# Nanobody variants against a CopG family transcriptional regulator

The target was a CopG family transcriptional regulator from Candidatus Lokiarchaeota: MTETTRTTVTLSKISMNQVKELVGVFGSTPASVISRIVEHFFDYGKFDDVIEKMKAKKRELYPPDDTIINNKINNLFKGVNKIPFNEFIDFLQVDKTHVLENIHIWADKYNIRIVENLVIKNSD

Starting nanobody, numbered sequentially along its chain: EVQLVESGGGLVQPGRSLTLSCAASGFTFRFSSNGWYRQAPGKQRELVAAISGTKKYYADSVKGRFTISRDNAKNSIYLQMNSLRPEDTALYYCAAFISSSASFYWGQGTQVTVSS

Modelled complex:
Amino acid sequence: MTETTRTTVTLSKISMNQVKELVGVFGSTPASVISRIVEHFFDYGKFDDVIEKMKAKKRELYPPDDTIINNKINNLFKGVNKIPFNEFIDFLQVDKTHVLENIHIWADKYNIRIVENLVIKNSD
Amino acid sequence: EVQLVESGGGLVQPGRSLTLSCAASGFTFRFSSNGWYRQAPGKQRELVAAISGTKKYYADSVKGRFTISRDNAKNSIYLQMNSLRPEDTALYYCAAFISSSASFYWGQGTQVTVSS
Repeated sequence: MTETTRTTVTLSKISMNQVKELVGVFGSTPASVISRIVEHFFDYGKFDDVIEKMKAKKRELYPPDDTIINNKINNLFKGVNKIPFNEFIDFLQVDKTHVLENIHIWADKYNIRIVENLVIKNSD
Repeated sequence: EVQLVESGGGLVQPGRSLTLSCAASGFTFRFSSNGWYRQAPGKQRELVAAISGTKKYYADSVKGRFTISRDNAKNSIYLQMNSLRPEDTALYYCAAFISSSASFYWGQGTQVTVSS
């Protein structure tokens, strides 16, 4: 079951005409054609490099706050003291370049140890 | 397979210098970040210095005395330790984080003992 939501967009006449040319082949209405184009952009894989470049640019303009990182680390270890390294990195939701620059500092600053493929949070 | 091999440890007198080396193999070295850590008897392992690209970090206790560097052509990381003190006595470990595989590796360690 897929949750859906609505929004309104304004397109140029040229873009709307291109959408309308696909009615009957790529969707039954202009709205369904637009929806399918958006899904194709994110789901097909062809644009993954472009999408990742856009996300990396946003992270560069708005780098993670140390307070946010600290809170994420503390929340991640609620109820557990060991987490697989890849899950730790994925949970932080920061780009790999930021991880590369900071992982050694985080180990020291946030009182965590990295042993084999595990991240271990020390009590206190 | 990934290997990190430390060397250059030993027994030295206070005020003297040592250079630690870490030879890395089994991964694309320029896509890694590196740290030197140390563990004294009865204490937890602590970060001494780290390097990623041009960025360097030093623990407050070693700033101005220790210098981390890397040589991408030789796949090696170095720690120059000057003005050594007895409290620098520890087992020193090289570590690497490899971003492409999201993997963290440790060397075996090299002993540094600073004593009269």

All structures and binding outcomes here were predicted by computation, and none was measured in an assay.

(1) The first candidate carried F97M, in the binder's CDR3, and ranked lower than the starting design. The edit exchanged a rigid aromatic ring for a flexible hydrophobic chain. Neither design could be placed reliably on the target, so no contacts explained the difference. The start remained the baseline.

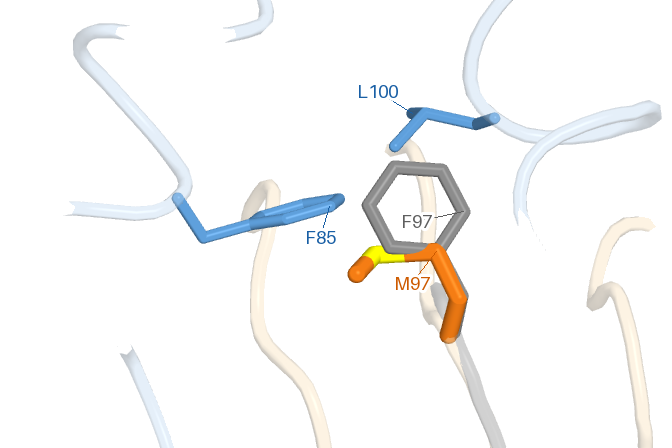
F97M near target Phe85 and Leu100, with the old binder overlaid on the new pose (old side chain gray, new one orange, target residues blue). These views use one predicted model apiece and draw its polar contacts as dashes; some don't hold up in repeat predictions, and the text doesn't count them.

(2) With A95H, at the base of CDR3, computed binding went down. Histidine is larger and more polar than alanine and may have been harder to accommodate, but without a dependable pose for either design, that was only a guess.

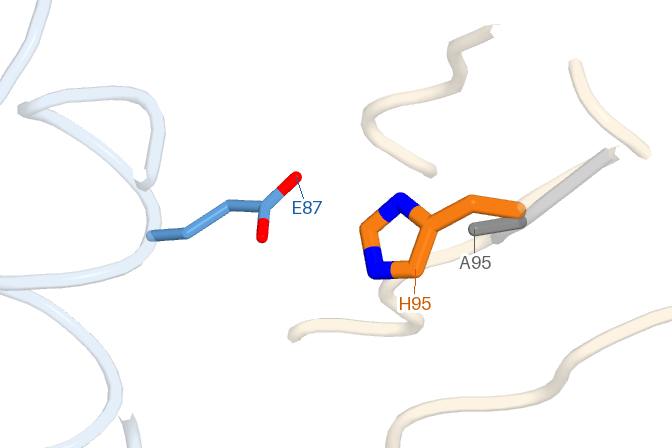
A95H near target Glu87, with the old binder overlaid on the new pose.

(3) Pairing S33R in CDR1 with F104Y in CDR3 decreased predicted affinity. One edit introduced a long, positively charged side chain, and the other added a hydroxyl to a ring. The binding mode was still uncertain, and their effects could not be separated.

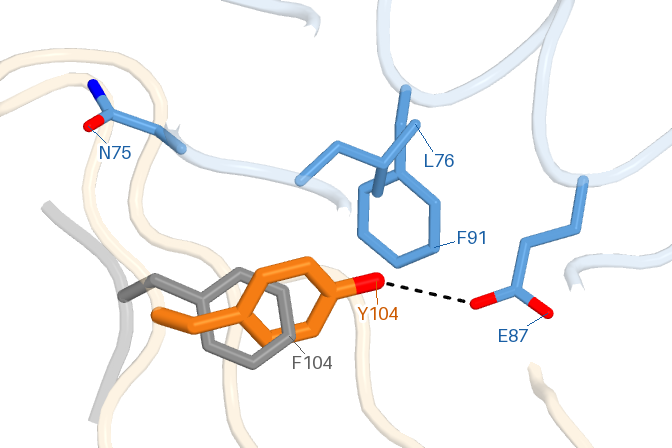
F104Y near target Asn75, Leu76, Glu87 and Phe91, with the old binder overlaid on the new pose.

(4) S52Y, in CDR2, was predicted to be advantageous. The nanobody now took up a credible pose, with its Tyr52 resting against the target's helical residues Thr97, Leu100 and Glu101. A tyrosine ring can cover a leucine and the carbon portions of its polar neighbours far better than serine can, which probably helped anchor the binder. This candidate became the baseline.

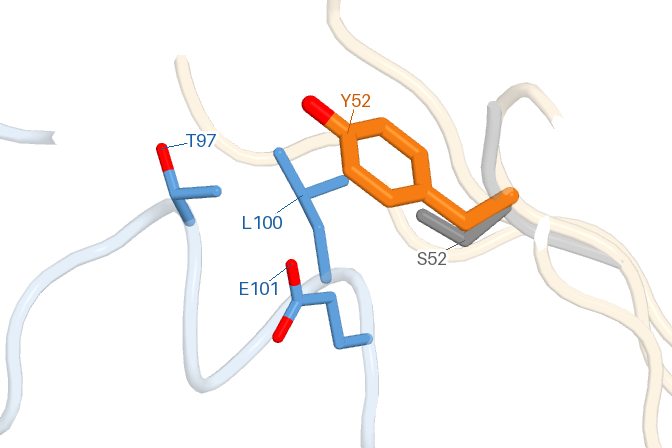
S52Y near target Thr97, Leu100 and Glu101, with the old binder overlaid on the new pose.

(5) The candidate combining S33E in CDR1 with Y52F in CDR2 ranked far lower. In the baseline, binder Ser33 lay against target Leu100 and hydrogen-bonded to its backbone and to His104, while binder Tyr52 covered target Thr97, Leu100 and Glu101. The variant had no trustworthy pose. Glutamate may have been too long and too charged for serine's niche, although losing the tyrosine hydroxyl could also have mattered.

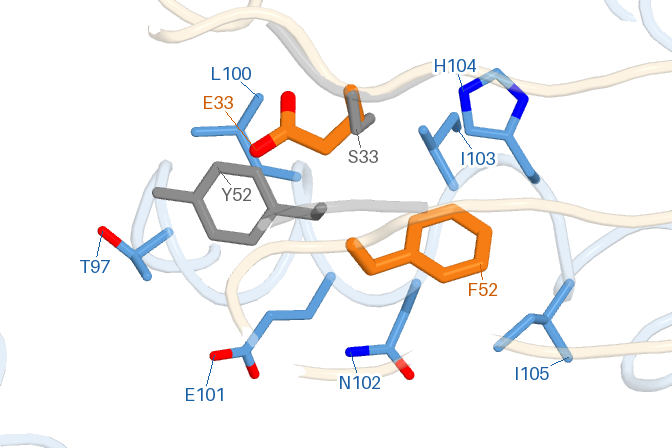
Y52F and S33E overlaid on the earlier pose, near target residues including Thr97, Leu100, Glu101 and His104.

(6) Computed binding went down sharply with A95Y in CDR3. Binder Ala95 had only grazed target His104, and with tyrosine there the complex could no longer be modelled with confidence. A light contact need not mean spare room: both histidine and tyrosine fared worse than alanine, suggesting a position that required a small residue.

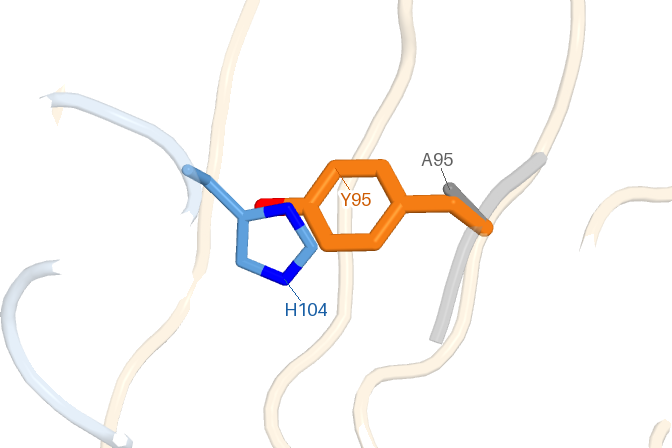
A95Y overlaid on the earlier pose, beside target His104.

(7) Two CDR2 edits, Y52F and K55D, were together predicted to be very damaging. Binder Tyr52 and Lys55 had both contacted target Glu101, the lysine through a salt bridge, and the variant had no reliable placement. Aspartate would have turned that attraction into repulsion, a plausible cause. Y52F was again accompanied by another edit, however, so its share stayed unknown.

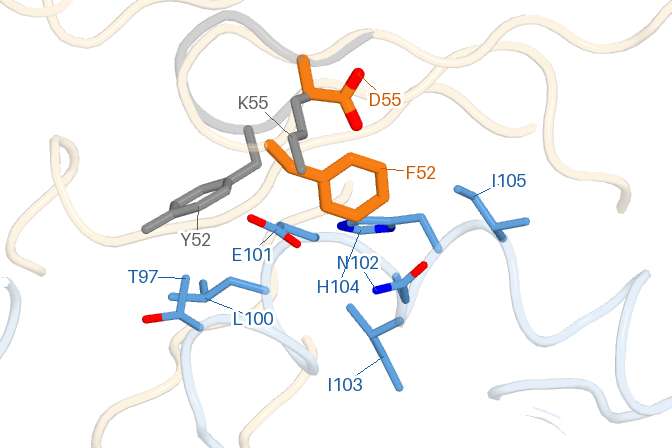
Y52F and K55D overlaid on the earlier pose, near target residues including Thr97, Leu100, Glu101 and Ile105.

(8) When G35R in CDR1 was joined by A102G in CDR3, predicted affinity decreased greatly. Binder Gly35 had brushed target His104, and binder Ala102 had leaned on target Ile89. No convincing pose survived the edits. Arginine may have crowded the histidine, while glycine removed a methyl group and may have loosened the loop. Either could have accounted for the loss.

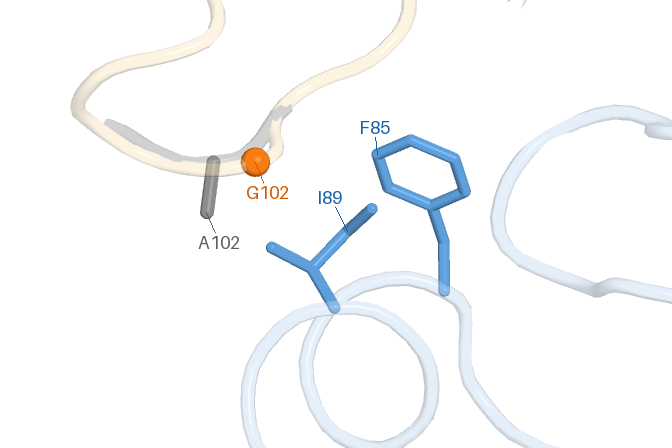
A102G overlaid on the earlier pose, beside target Phe85 and Ile89.

(9) The candidate with S99Q and S101R, both in CDR3, ranked higher and became the baseline. Binder Ser99 had touched target Lys96 and Leu100 and made a backbone hydrogen bond to the lysine, whereas Gln99 kept only the packing against Lys96. Binder Ser101 had lacked a stable partner, and Arg101 just reached target Glu116 and Asn117. These local contacts hardly explained the gain, but others shifted too. Binder Leu47 gained packing and a backbone hydrogen bond with target Asp108, and binder Phe97 traded target Ile89 for Ile114. Binder Ser33 lost one hydrogen bond to target His104, and binder Gln44 left target Arg113. The benefit may have come from this wider resettling, and neither edit could be credited alone.

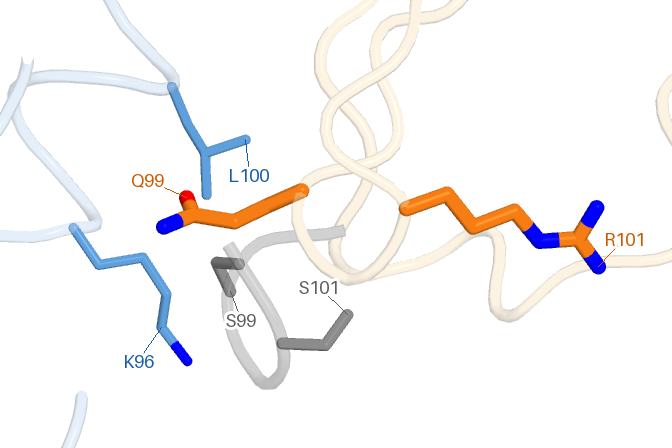
S99Q and S101R, shown with target Lys96 and Leu100.

(10) F97R, in CDR3, sent computed binding steeply down. Binder Phe97 had nestled among target Phe85, Leu100, Ile103 and Ile114, and the arginine variant had no well-defined pose. That hydrophobic cluster probably offered nothing to compensate for burying a charge. Since even methionine had ranked lower in the starting design, the ring's shape may have mattered as well as its hydrophobicity.

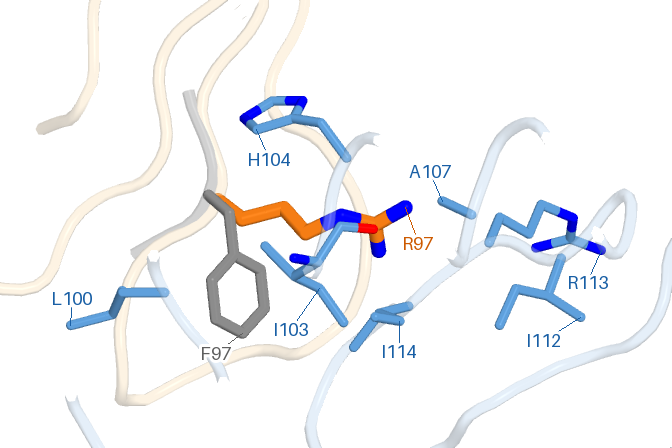
F97R overlaid on the earlier pose, near target residues including Leu100, Ile103, His104 and Ile114.

(11) Together, G35L in CDR1 and A102M in CDR3 ranked much lower than the baseline. Binder Gly35 had sat at the edge of target His104. Binder Ala102 by now lay against target Phe85 and Asn117, with main-chain hydrogen bonds to the backbones of Glu116 and Asn117. The variant could not be positioned reliably, perhaps because extra bulk at either site held the two surfaces apart.

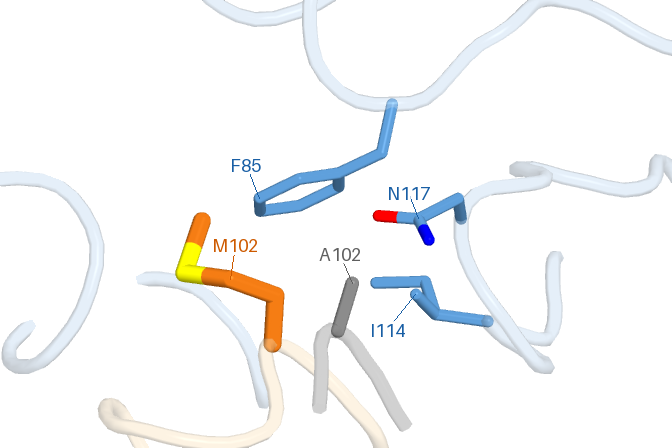
A102M overlaid on the earlier pose, near target Phe85, Ile114 and Asn117.

(12) S33A in CDR1, made with Y57D in CDR2, was predicted to be severely damaging. Binder Ser33 had hydrogen-bonded to the backbone of target Leu100, and binder Tyr57 had covered target Ile105. After the edits, the pose was uncertain. Alanine lacks serine's hydroxyl, and aspartate is a poor partner for isoleucine, so both edits plausibly removed something useful.

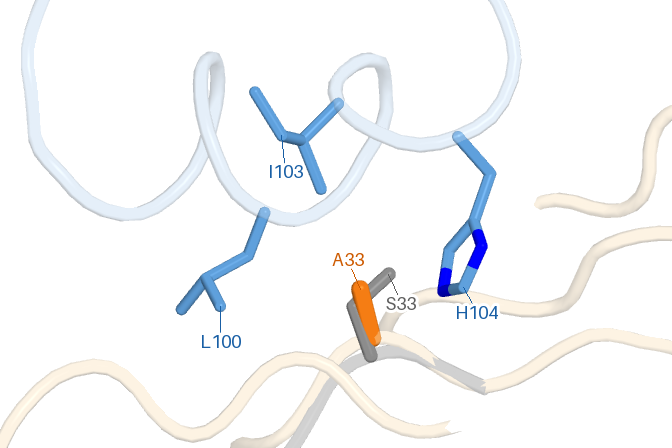
S33A overlaid on the earlier pose, near target Leu100, Ile103 and His104.

(13) R30Y, in CDR1, was predicted to be tolerated, ranking about level with the baseline. Binder Arg30 had formed a salt bridge with target Asp49, while Tyr30 found no lasting contact. The bridge apparently contributed little, as is common for charge pairs that compete with water. The edit was not carried forward.

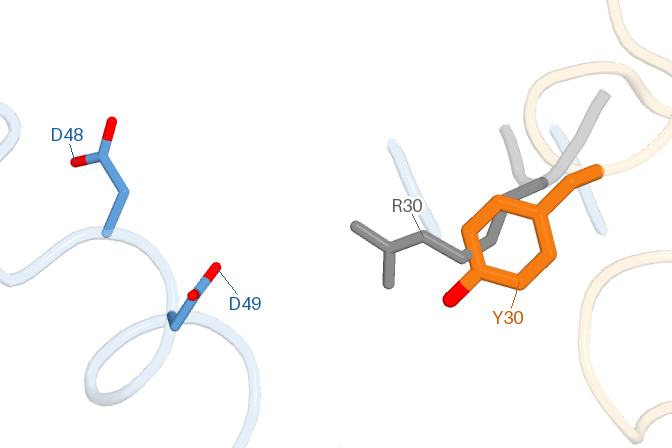
R30Y, shown with target Asp48 and Asp49.

(14) Predicted affinity increased with N34D in CDR1 and Q99E in CDR3. Binder Asp34 kept the backbone hydrogen bond that asparagine had made to target His104. Binder Gln99 had simply rested against target Lys96, but Glu99 added a salt bridge to it and also touched Leu100. Matching the lysine's charge with a side chain of nearly unchanged shape was the likelier source of the gain, though neither edit was tried alone. Both entered the baseline.

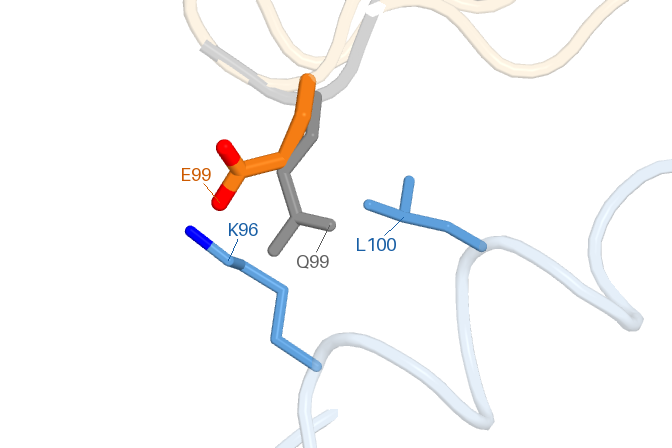
Q99E, shown with target Lys96 and Leu100.

(15) A candidate carrying G35L in CDR1 and S103T in CDR3 ranked far lower. Binder Gly35 had made glancing contact with target His104, and binder Ser103 had hydrogen-bonded to the backbone of target Glu116. The variant gave no dependable complex. Leucine added a whole side chain, whereas threonine kept the hydroxyl and added only a methyl group, but this pair alone could not identify the cause.

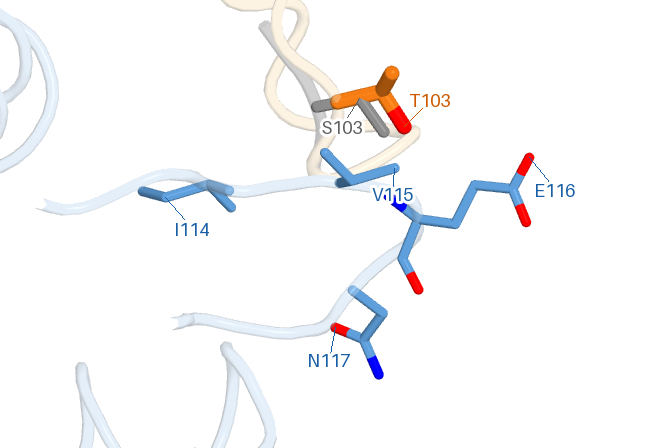
S103T overlaid on the earlier pose, near target Ile114, Val115, Glu116 and Asn117.

(16) S103T by itself left computed binding essentially unchanged. Binder Thr103 made the same hydrogen bond to the backbone of target Glu116 as serine had, so either hydroxyl seemed to serve. This pointed to G35L as the damaging edit in the preceding pair. The baseline kept Ser103.

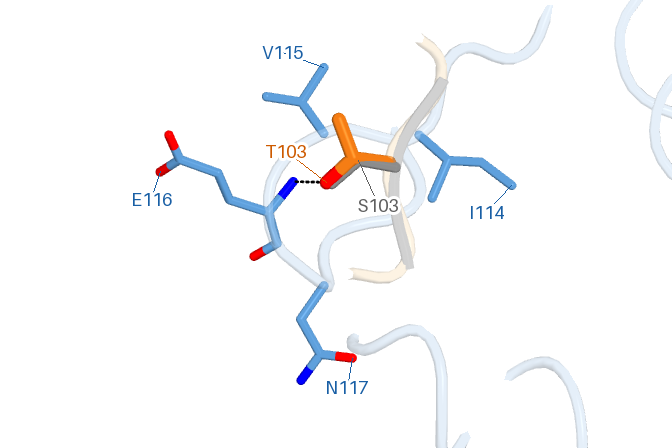
S103T, shown with target Ile114, Val115, Glu116 and Asn117.

(17) Combining G35L in CDR1 with F97L in CDR3 produced a large decrease in predicted affinity. In the baseline, binder Gly35 skimmed target His104 and binder Phe97 sat among target Phe85, Leu100, Ile103 and Ile114. The variant had no secure pose. Leucine may have filled that cluster less well, but G35L could have explained the loss unaided. Every candidate with a side chain at binder position 35 had ranked far lower.

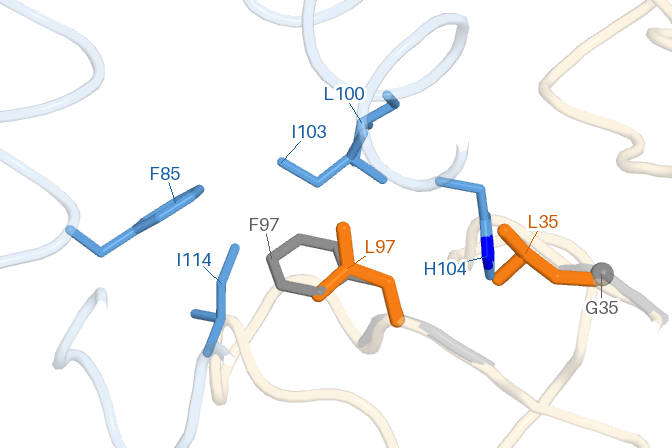
F97L and G35L overlaid on the earlier pose, near target Phe85, Leu100, Ile103, His104 and Ile114.

The best design overall was candidate 14, which differed from the start by N34D, S52Y, S99E and S101R. It ranked far higher than the start, and its interface was predicted with moderate confidence.

Its sequence was: EVQLVESGGGLVQPGRSLTLSCAASGFTFRFSSDGWYRQAPGKQRELVAAIYGTKKYYADSVKGRFTISRDNAKNSIYLQMNSLRPEDTALYYCAAFIESRASFYWGQGTQVTVSS

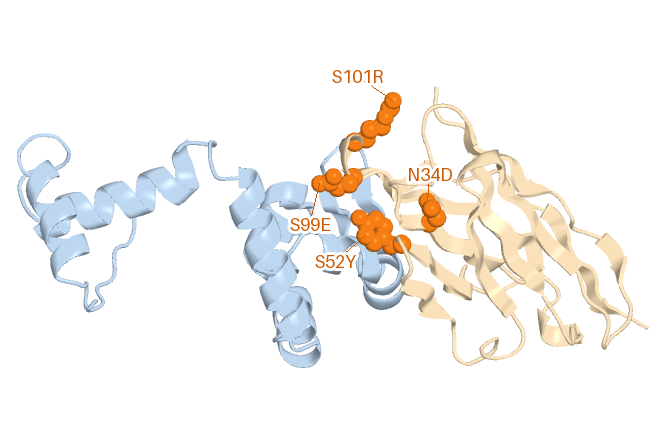
The final complex, with the target pale blue, the binder pale orange and side chains that differ from the start as orange spheres.

The predictions favored a binder that covered the target's helical stretch from Lys96 to Asp108 with aromatic side chains. Binder Tyr52, the only edit to raise the ranking on its own, lay over target Leu100 and Glu101. Binder Tyr57 met target Ile105, and binder Phe97 occupied the hydrophobic cluster of target Phe85, Leu100, Ile103 and Ile114. Binder Phe104 lay across target Ile103, His104 and Ala107 and paired its backbone with that of Ile114. Beside it, binder Ala102 and a small hydroxyl-bearing residue at 103 held the target's Glu116–Asn117 loop.

Around target His104, the models favored a close fit, with hydrogen bonds from binder Tyr37 and the backbones of Ser33 and Asp34, and packing from binder Leu47 and Ala50. They also appeared to favor complementary charges, with binder Glu99 facing target Lys96 and binder Lys55 near target Glu101, although only the former pair formed a salt bridge in the final model.

The predictions argued against adding bulk at binder positions 35 and 95 or replacing Phe97. More tentatively, because these edits came only in pairs, they also disfavored changing binder Ser33 or Ala102 and placing aspartate at binder position 55 or 57.